A cysteine on the face of a helix, flanked by a glutamine and an isoleucine, marked the antibody site on the tetratricopeptide TPR_1 repeat-containing protein from Nostocales. Variants of an antibody Fv were ranked against this site, each compared with the best design so far, termed the template. All structures and effects on binding were computed, and none was measured.

Target sequence: MHQLAGIYANKGEVDEAIALFNQSLEITERIGNVQGKAGTLHCLGYIYANKGEVNQAIALYNQSLEITQCIGDVRTQAMTLRRLGDLAEQQGEYTKAISYLQPALEILQRLQSPDAESVRASLDRVMGNS

Starting Fv: VH: QVQLQESGPGLVKPSETLSLTCTVSGFSFKGYLVHWVRQAPGKGLEWLGVILDDGSTYYNTPFTSRLTISVDTSKNQFSLKLSSVTAADTAVYYCARNDFGEGIHWGQGTLVTVSS VL: EIVLTQSPDFQSVTPKEKVTITCRASQSVIYSLHWYQQKPDQSPKLLIKHVDELESGIPSRFSGSGSGTDFTLTINSLEAEDAATYYCQQSSGSPRTFGQGTKLEIK

Predicted complex (target, then binder):
């Protein structure tokens, strides 16, 4: 009960966070900061995923990926692929989750990122459930 | 309603520079990708390059030395220049605008013939 | 560059038939694979984005599937108006590339 009450009490904070990220998106568009725009779209995707709005989250993540794939921002790309993989796992789409997590792992390993261990664990879990 | 219209000369002589303009009318958001794609007669689609709203460009490898894509955001106008053309550059040229997941808007295309 | 190879190059088809077109990538494009339809003397028209997301206004008889390197466009009860050339296109890498096309004609 406390957790549900806390979630309801914080609903205005989620809407406020969305408004702030939309303002950030407008600024990045006005100044031409495409890398910042990709990061903002990623963050909005994460917020909508946490709200349970799966289709909106996927759309925002894909918008971020279209930018990062064009400009070669492999770090942001890998983090977004990780989030898409987590979301697919949450939806029970294990084959799709693997399709996202494997490339994310490959990129993070190439970057020698500590996030690679977390993605490896997720990939192992998903493959065990499929 | 967003519309794209390619324009330029229909005939270009070999070794000269092909110059095209894509004019965007209707509603236009900053923060979109504009692609140039061509199609030789009877052939498939060939991606040429893209320009982002910060002016950065990414070209298909065979065209990196000959292709220039630019934008004038005050006029909602995109330009393509392809230097040192040959008959192999004869094609229908398209511009296409990607609104980041909202859809893709293609121009009608304009035929450019390279002939002496 | 990422090469996309479609199969078949050409297919003569009968209305109401189920039609399948495949696209194979030379390396993984994950879910950054899209399908276009082009009729004679027209601009390409986006059918499906990100493998399986049907574009607004496209009939539900069109569907896409696949991941990584192997992808399929399915037309699930062909209509006469579906006679066209179909292209897959990847946006995973630079340069972006198209498949060579698959032409569908009505018998």
């Amino acid at each position: 009960m406390h957790q549900l009450a806390g979630i309801y009490a914080n609903k205005g904070e989620v809407d406020e966070a969305i408004a702030l990220f939309n303002q950030s998106l407008e600024i990045t568009e006005r100044i031409g900061n495409v890398q910042g725009k990709a990061g903002t779209l990623h963050c909005l995707g994460y917020i909508y995923a946490n709200k349970g709005e799966v289709n909106q989250a996927i759309a925002l993540y894909n918008q971020s990926l279209e930018i990062t794939q064009c400009i070669g921002d492999v770090r942001t790309q890998a983090m977004t692929l990780r989030r898409l993989g987590d979301l697919a796992e949450q939806q029970g789409e294990y084959t799709k989750a693997i399709s996202y997590l494997q490339p994310a792992l490959e990129i993070l390993q190439r970057l020698q990122s500590p996030d690679a261990e977390s993605v490896r664990a997720s990939l192992d879990r998903v493959m065990g459930n499929s | 309603q967003v519309q794209l219209q390619e324009s330029g000369p229909g005939l270009v002589k070999p070794s000269e520079t092909l110059s095209l303009t894509c004019t965007v009318s209707g509603f236009s958001f900053k923060g979109y990708l504009v692609h140039w794609v061509r199609q030789a007669p009877g052939k498939g689609l060939e991606w040429l390059g893209v320009i982002l709203d910060d002016g950065s460009t990414y070209y298909n490898t065979p065209f990196t030395s000959r292709l220039t894509i630019s934008v004038d955001t005050s006029k909602n106008q995109f330009s393509l220049k392809l230097s040192s053309v040959t008959a192999a550059d004869t094609a229908v040229y398209y511009c296409a605008r990607n609104d980041f997941g909202e859809g893709i808007h293609w121009g009608q295309g304009t035929l450019v013939t390279v002939s002496s | 560059e990422i090469v996309l190879t479609q199969s078949p190059d050409f297919q003569s088809v009968t209305p109401k038939e189920k039609v399948t077109i495949t696209c194979r990538a030379s390396q993984s494009v994950i879910y950054s694979l899209h399908w276009y339809q082009q009729k004679p003397d027209q601009s390409p028209k986006l059918l499906i984005k990100h493998v399986d997301e049907l574009e607004s206004g496209i009939p539900s008889r069109f569907s896409g599937s696949g991941s990584g390197t192997d992808f399929t466009l399915t037309i699930n009860s062909l209509e006469a108006e579906d006679a066209a050339t179909y292209y897959c296109q990847q946006s995973s890498g630079s340069p972006r590339t198209f498949g060579q096309g698959t032409k569908l004609e009505i018998k």

The prefixes H: and L: denote the binder's heavy and light chains, and unprefixed residues belong to the target. Numbering runs sequentially along each chain and follows no antibody scheme.

The first candidate, L:S92D, looked like a major downgrade in silico. In CDR-L3, L:Ser92 had only grazed Gln69, yet with aspartate there the Fv could not be placed reliably on the target. So slight a contact did not explain the loss, although a new charge at the interface edge may have been costly.

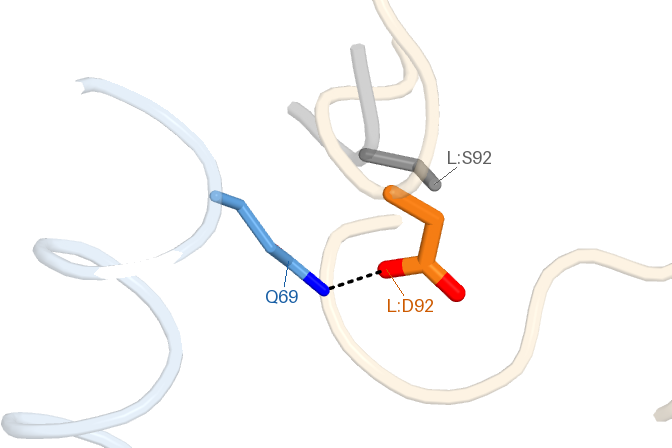
The L:S92D mutation is shown beside Gln69, with the old side chain in gray, the new one in orange and the target in blue. Only one of the repeated predictions is pictured each time, with dashes for its possible hydrogen bonds; the text follows the consensus of the predictions, so the two can differ.

According to the prediction, the candidate combining H:K30N and L:Y31W bound far worse than the template. H:Lys30 had lain at the fringe of Glu29, Arg30 and Lys37, while L:Tyr31 had rested against Lys96 and Tyr100. No dependable complex emerged. The larger indole may have crowded the light-chain contact, but the two mutations were not separated.

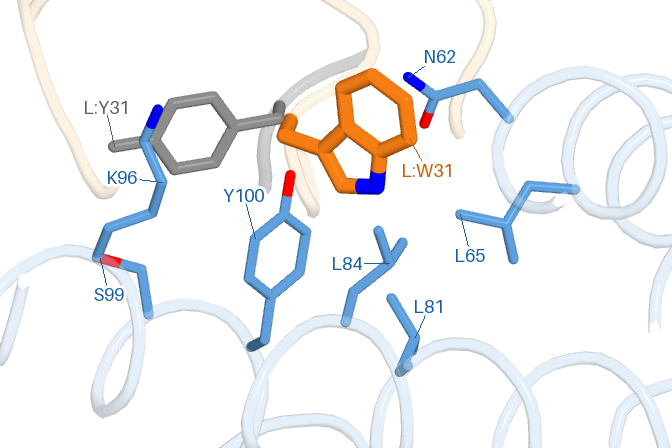
L:Y31W is overlaid on the template's pose, near Asn62, Leu65, Lys96 and Tyr100.

L:R96L seemed to hurt predicted binding severely. L:Arg96 of CDR-L3 had made glancing contact with Glu66, Gln69 and Cys70, and the leucine candidate had no well-defined binding mode. A positive charge near the acidic Glu66 may have mattered more than those light contacts suggested.

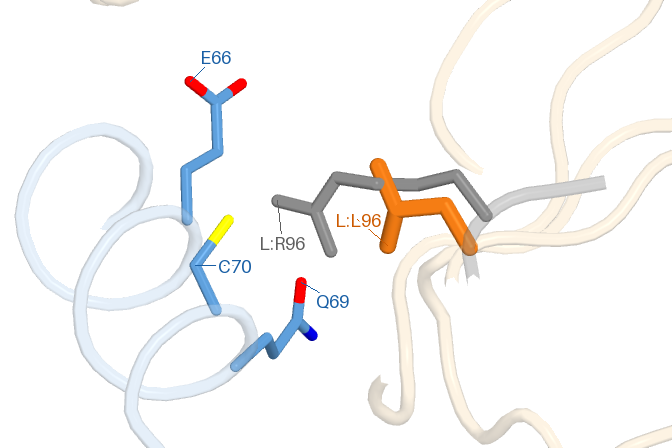
L:R96L is shown with Glu66, Gln69 and Cys70.

Together, H:K30S and L:S32F decreased the computed affinity. They removed the peripheral lysine and the L:Ser32 hydroxyl, at a position that had been hydrogen-bonded to Gln69, and left the binding geometry uncertain. A phenyl ring cannot replace such a bond, though either mutation could have been responsible.

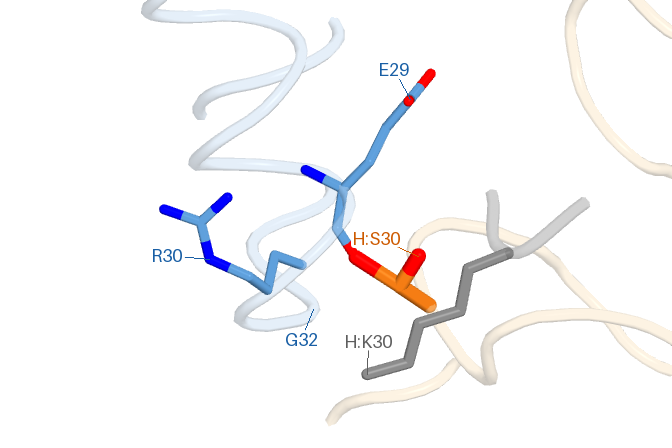
H:K30S is shown with Glu29, Arg30 and Gly32.

Checked in silico, H:G31S looked like an upgrade. H:Gly31 in CDR-H1 had offered Lys37 only a backbone hydrogen bond. Serine also bonded to Lys37 and added packing against it and Glu29, although H:Phe100 lost its contact with that lysine. A small polar side chain apparently suited this charged patch, and the candidate became the template.

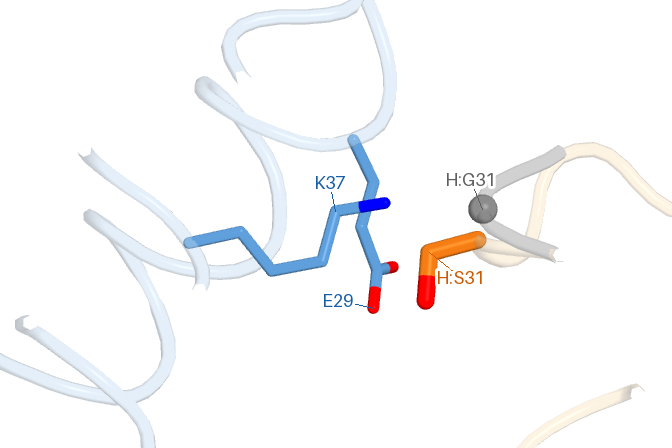
H:G31S is shown with Glu29 and Lys37.

The candidate carrying H:L52V and L:Y31N was predicted to bind better than the template. In CDR-H2, H:Leu52 had covered Val34 and Cys70; the shorter valine met Ile71 instead, while H:Leu33 and H:Val50 closed in on Cys70. L:Asn31 gave up the tyrosine's packing against Lys96 but stayed against Tyr100, forming hydrogen bonds with it and with Asn62. An amide, able both to donate and to accept, plausibly fitted those polar partners. Elsewhere, Lys37 lost a salt bridge to H:Asp53 and its packing with H:Ser31, and Val34 lost contact with H:Asp54. Neither mutation could be credited alone, and both were carried forward.

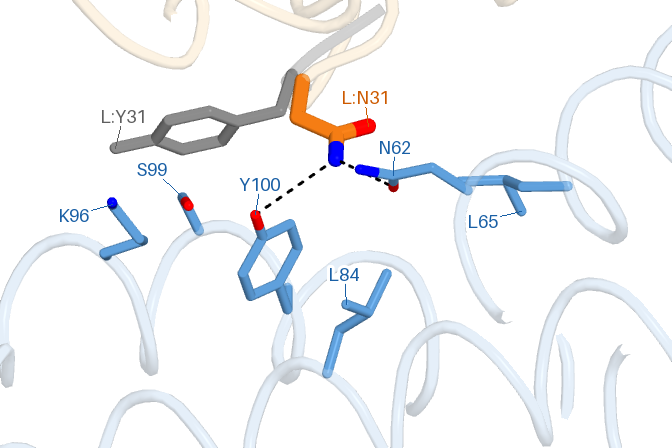
L:Y31N is shown among Asn62, Leu65, Lys96 and Tyr100.

In the model, H:V52Y appeared to damage binding badly. Valine had sat against Ile71, whereas tyrosine yielded no trustworthy arrangement of the complex. Since leucine and valine had both been accommodated, the long, rigid ring was probably too large for this space.

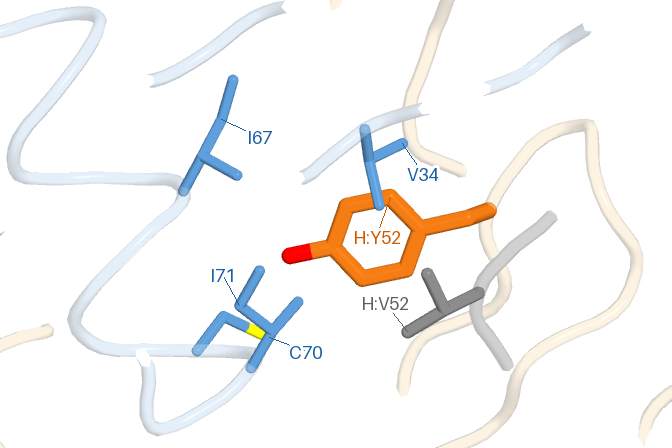
H:V52Y is shown with Val34, Ile67, Cys70 and Ile71.

The paired mutations H:R97Y and L:R96H sharply decreased the predicted affinity. H:Arg97 had made no consistent target contact, while L:Arg96 lay against Cys70 in this template. The candidate's position on the target was unresolved. The result agreed with the earlier loss of L:Arg96, but a change at the base of CDR-H3 could also have distorted that loop.

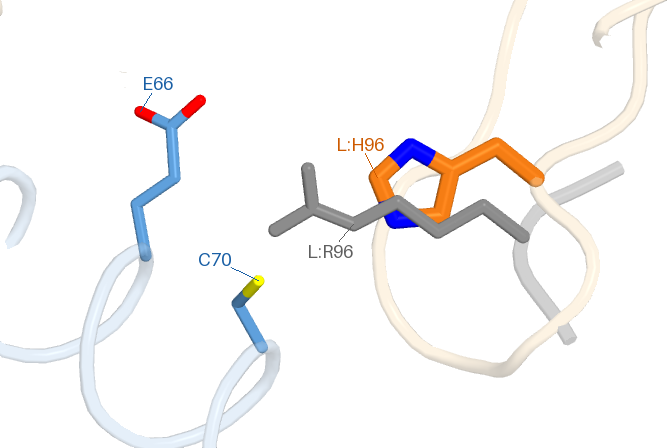
L:R96H is shown with Glu66 and Cys70.

L:S92Y looked neutral in silico, and the template was kept. Serine had skimmed Gln69, and tyrosine did little more, brushing Gln69 and Gln77. The position evidently had room for a ring, which suggested that the earlier aspartate had been penalized for its charge and not its size.

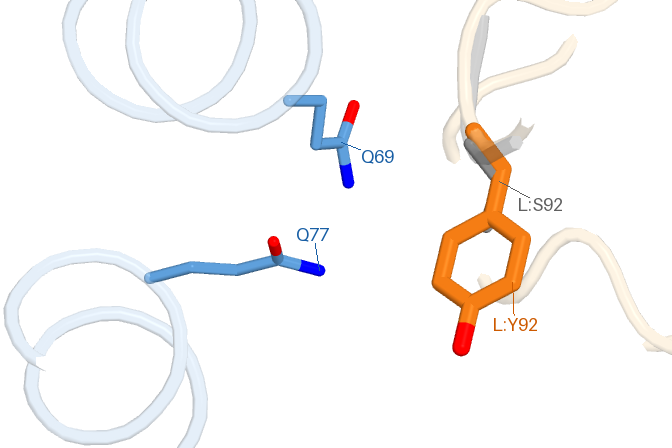
L:S92Y is shown with Gln69 and Gln77.

By the prediction, the H:F29L candidate bound much more weakly than the template. H:Phe29 had pressed against Glu29, which leucine scarcely reached. H:Ser31 regained packing with Lys37, but H:Val50 left Cys70 and H:Asp53 left Gly32 and Val34. These scattered losses suggested that the phenylalanine helped to position the neighboring heavy-chain loops.

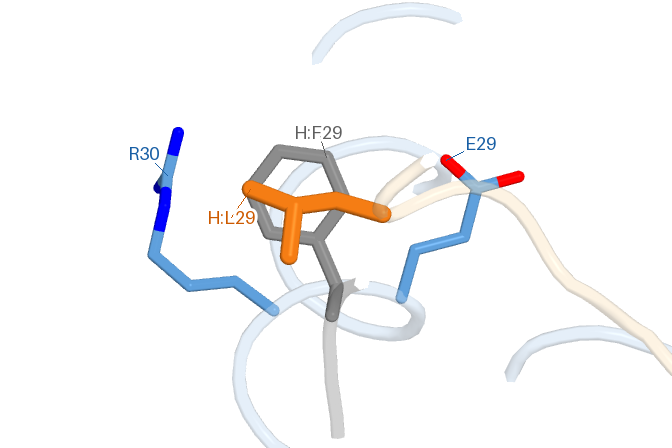
H:F29L is shown with Glu29 and Arg30.

H:L33F seemed to help modelled binding. Leucine at this CDR-H1 position had reached only Cys70, whereas phenylalanine spanned Val34, Ile67 and Cys70. H:Tyr58 also gained contact with the cysteine as H:Val50 lost it. The broad ring probably covered this hydrophobic patch more completely, and the mutation was adopted into the template.

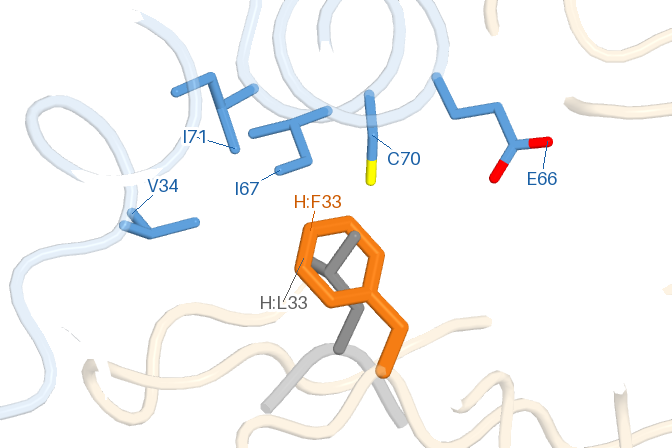
H:L33F is shown with Val34, Glu66, Ile67, Cys70 and Ile71.

Within CDR-L1, L:I30F greatly lowered the expected affinity. L:Ile30 had nestled among Leu81, Tyr100 and Pro103. Phenylalanine retained Leu81 and Pro103 but lost Tyr100, and H:Asp53 slipped away from Gly32. This second hydrophobic patch appeared to prefer a compact, branched side chain to a larger flat one.

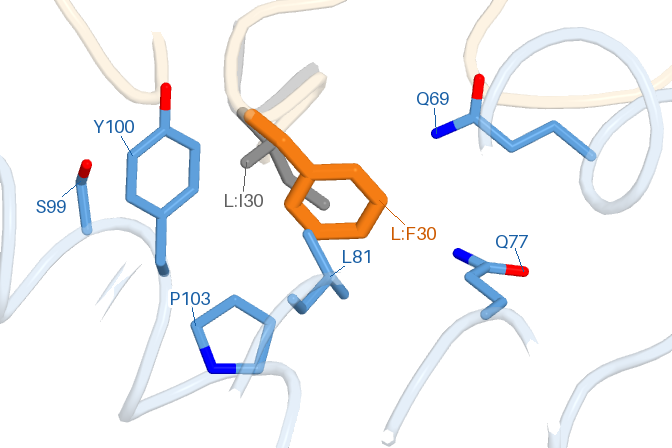
L:I30F is shown near Leu81, Ser99, Tyr100 and Pro103.

Evaluated in silico, H:F100D with L:I30R looked like a severe downgrade. H:Phe100 of CDR-H3 had lain across Lys37, Gln63, Glu66 and Ile67, and L:Ile30 had occupied the patch around Leu81. No credible complex remained. Placing charges at nonpolar contacts probably sacrificed packing and added a desolvation cost, though each mutation's share was unknown.

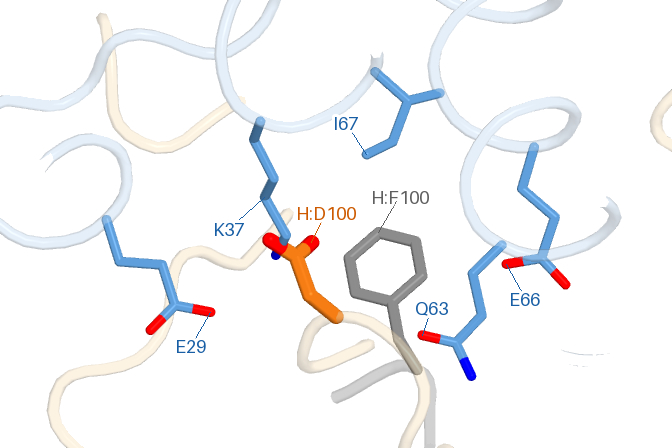
H:F100D is overlaid on the template's pose, near Lys37, Gln63, Glu66 and Ile67.

The L:S32D candidate was predicted to bind far less well than the template. Serine had formed a hydrogen bond with Gln69, and with aspartate the Fv found no settled orientation. Although a carboxylate can accept a bond from glutamine, its charge and extra bulk were probably unwelcome beside the nonpolar Leu65.

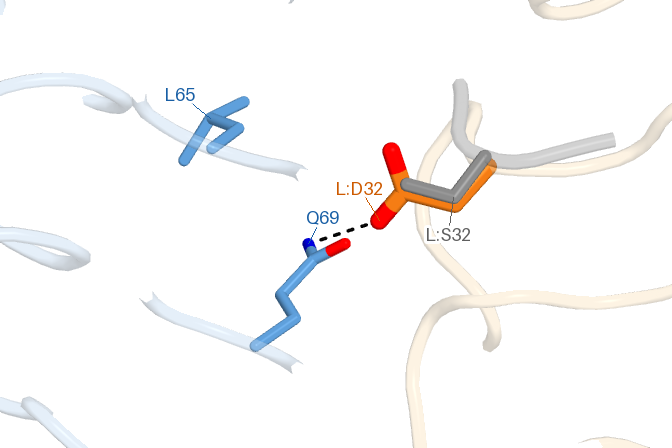
L:S32D is shown with Leu65 and Gln69.

Combining H:F33L with L:S92L seemed to hurt computed binding greatly. The restored H:Leu33 kept Cys70 but surrendered Val34 and Ile67, while L:Leu92 packed against Gln69 more closely than serine had. H:Val50 and H:Val52 picked up Cys70 and Ile71, respectively, but H:Phe100 lost Gln63 and the salt bridge between L:Asp52 and Lys96 broke. Reversing a favorable mutation likely explained part of the drop, and L:Leu92 may have added to it.

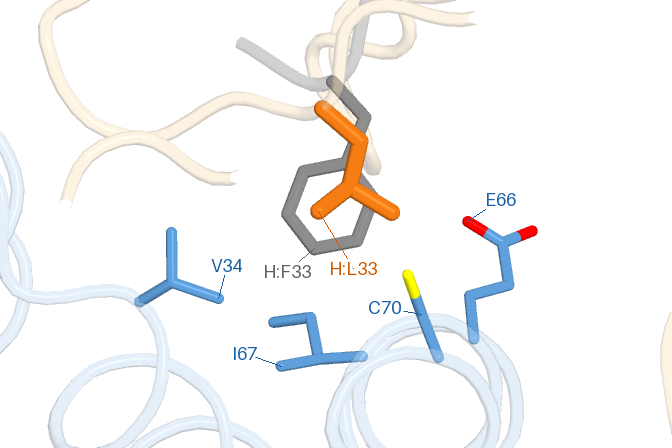
H:F33L is shown with Val34, Glu66, Ile67 and Cys70.

Within the light chain, L:S32Y and L:S92Y together reduced the predicted affinity steeply. L:Tyr32 exchanged the hydrogen bond to Gln69 for one to Asn62 and leaned on Leu65 and Tyr100, while L:Tyr92 only brushed Gln69, Gln77, Leu81 and Pro103. Meanwhile, L:Asn31 lost its bond to Asn62 and its packing with Tyr100, and L:Ile30 lost Leu81. Because L:S92Y alone had been neutral on an earlier template, L:Tyr32 was the likelier cause, apparently making its contacts at its neighbors' expense.

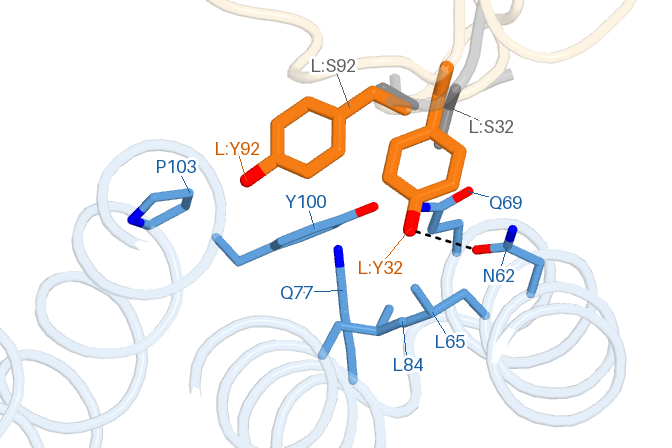
L:S32Y and L:S92Y are shown near Asn62, Leu65, Gln69, Gln77 and Tyr100.

In silico, L:S91T made no appreciable difference and was not retained. Serine and threonine at this CDR-L3 position both made only marginal contact with Gln69. The added methyl group seemed to find nothing useful to cover, and the accompanying loss of contact between H:Tyr58 and Cys70 carried no evident cost.

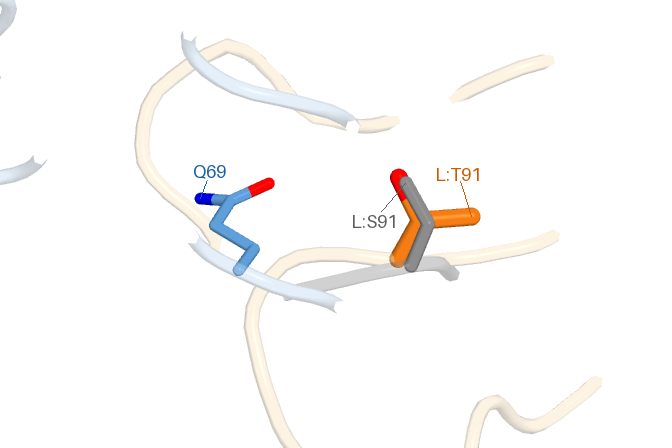
L:S91T is shown with Gln69.

The highest-ranked design carried H:G31S, H:L33F, H:L52V and L:Y31N. It was predicted to bind far better than the starting Fv, and its interface was modelled with confidence.

Final Fv: VH: QVQLQESGPGLVKPSETLSLTCTVSGFSFKSYFVHWVRQAPGKGLEWLGVIVDDGSTYYNTPFTSRLTISVDTSKNQFSLKLSSVTAADTAVYYCARNDFGEGIHWGQGTLVTVSS VL: EIVLTQSPDFQSVTPKEKVTITCRASQSVINSLHWYQQKPDQSPKLLIKHVDELESGIPSRFSGSGSGTDFTLTINSLEAEDAATYYCQQSSGSPRTFGQGTKLEIK

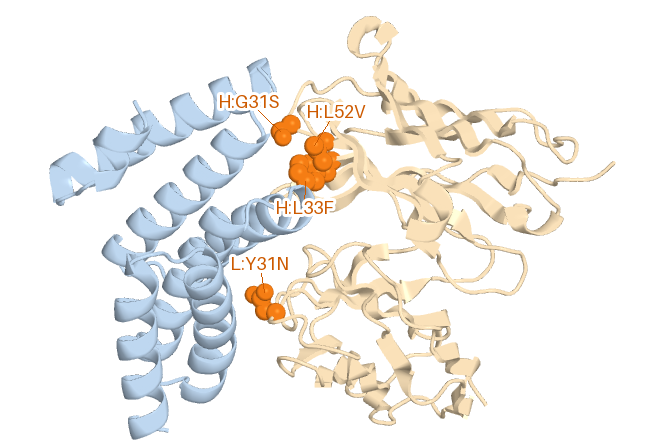
The whole final complex is shown with the target in pale blue, the binder in pale orange and the side chains that differ from the start as orange spheres.

Overall, the predictions favored a binder that covered two hydrophobic patches and satisfied the polar residues between them. The patch of Val34, Ile67, Cys70 and Ile71 was best served by the aromatic rings of H:Phe33, H:Tyr58 and H:Phe100, with a modest aliphatic residue such as H:Val52 alongside. The patch of Leu81, Tyr100 and Pro103 favored the branched L:Ile30. Small, neutral polar side chains supplied hydrogen bonds, from H:Ser31 to Lys37, from L:Asn31 to Asn62 and Tyr100, and from L:Ser32 to Gln69. Positions that were never varied completed the network: H:Asn98 and L:His50 bonded to Glu66, L:Glu53 bonded to Asn62, and L:Asp52 paired with Lys96.

The predictions also favored keeping H:Phe29 and L:Arg96, despite their limited direct contacts. They disfavored aromatic bulk in place of H:Val52, L:Ile30 and probably L:Ser32, aspartate in place of L:Ser32 or L:Ser92, and the joint replacement of H:Phe100 and L:Ile30 by charged residues.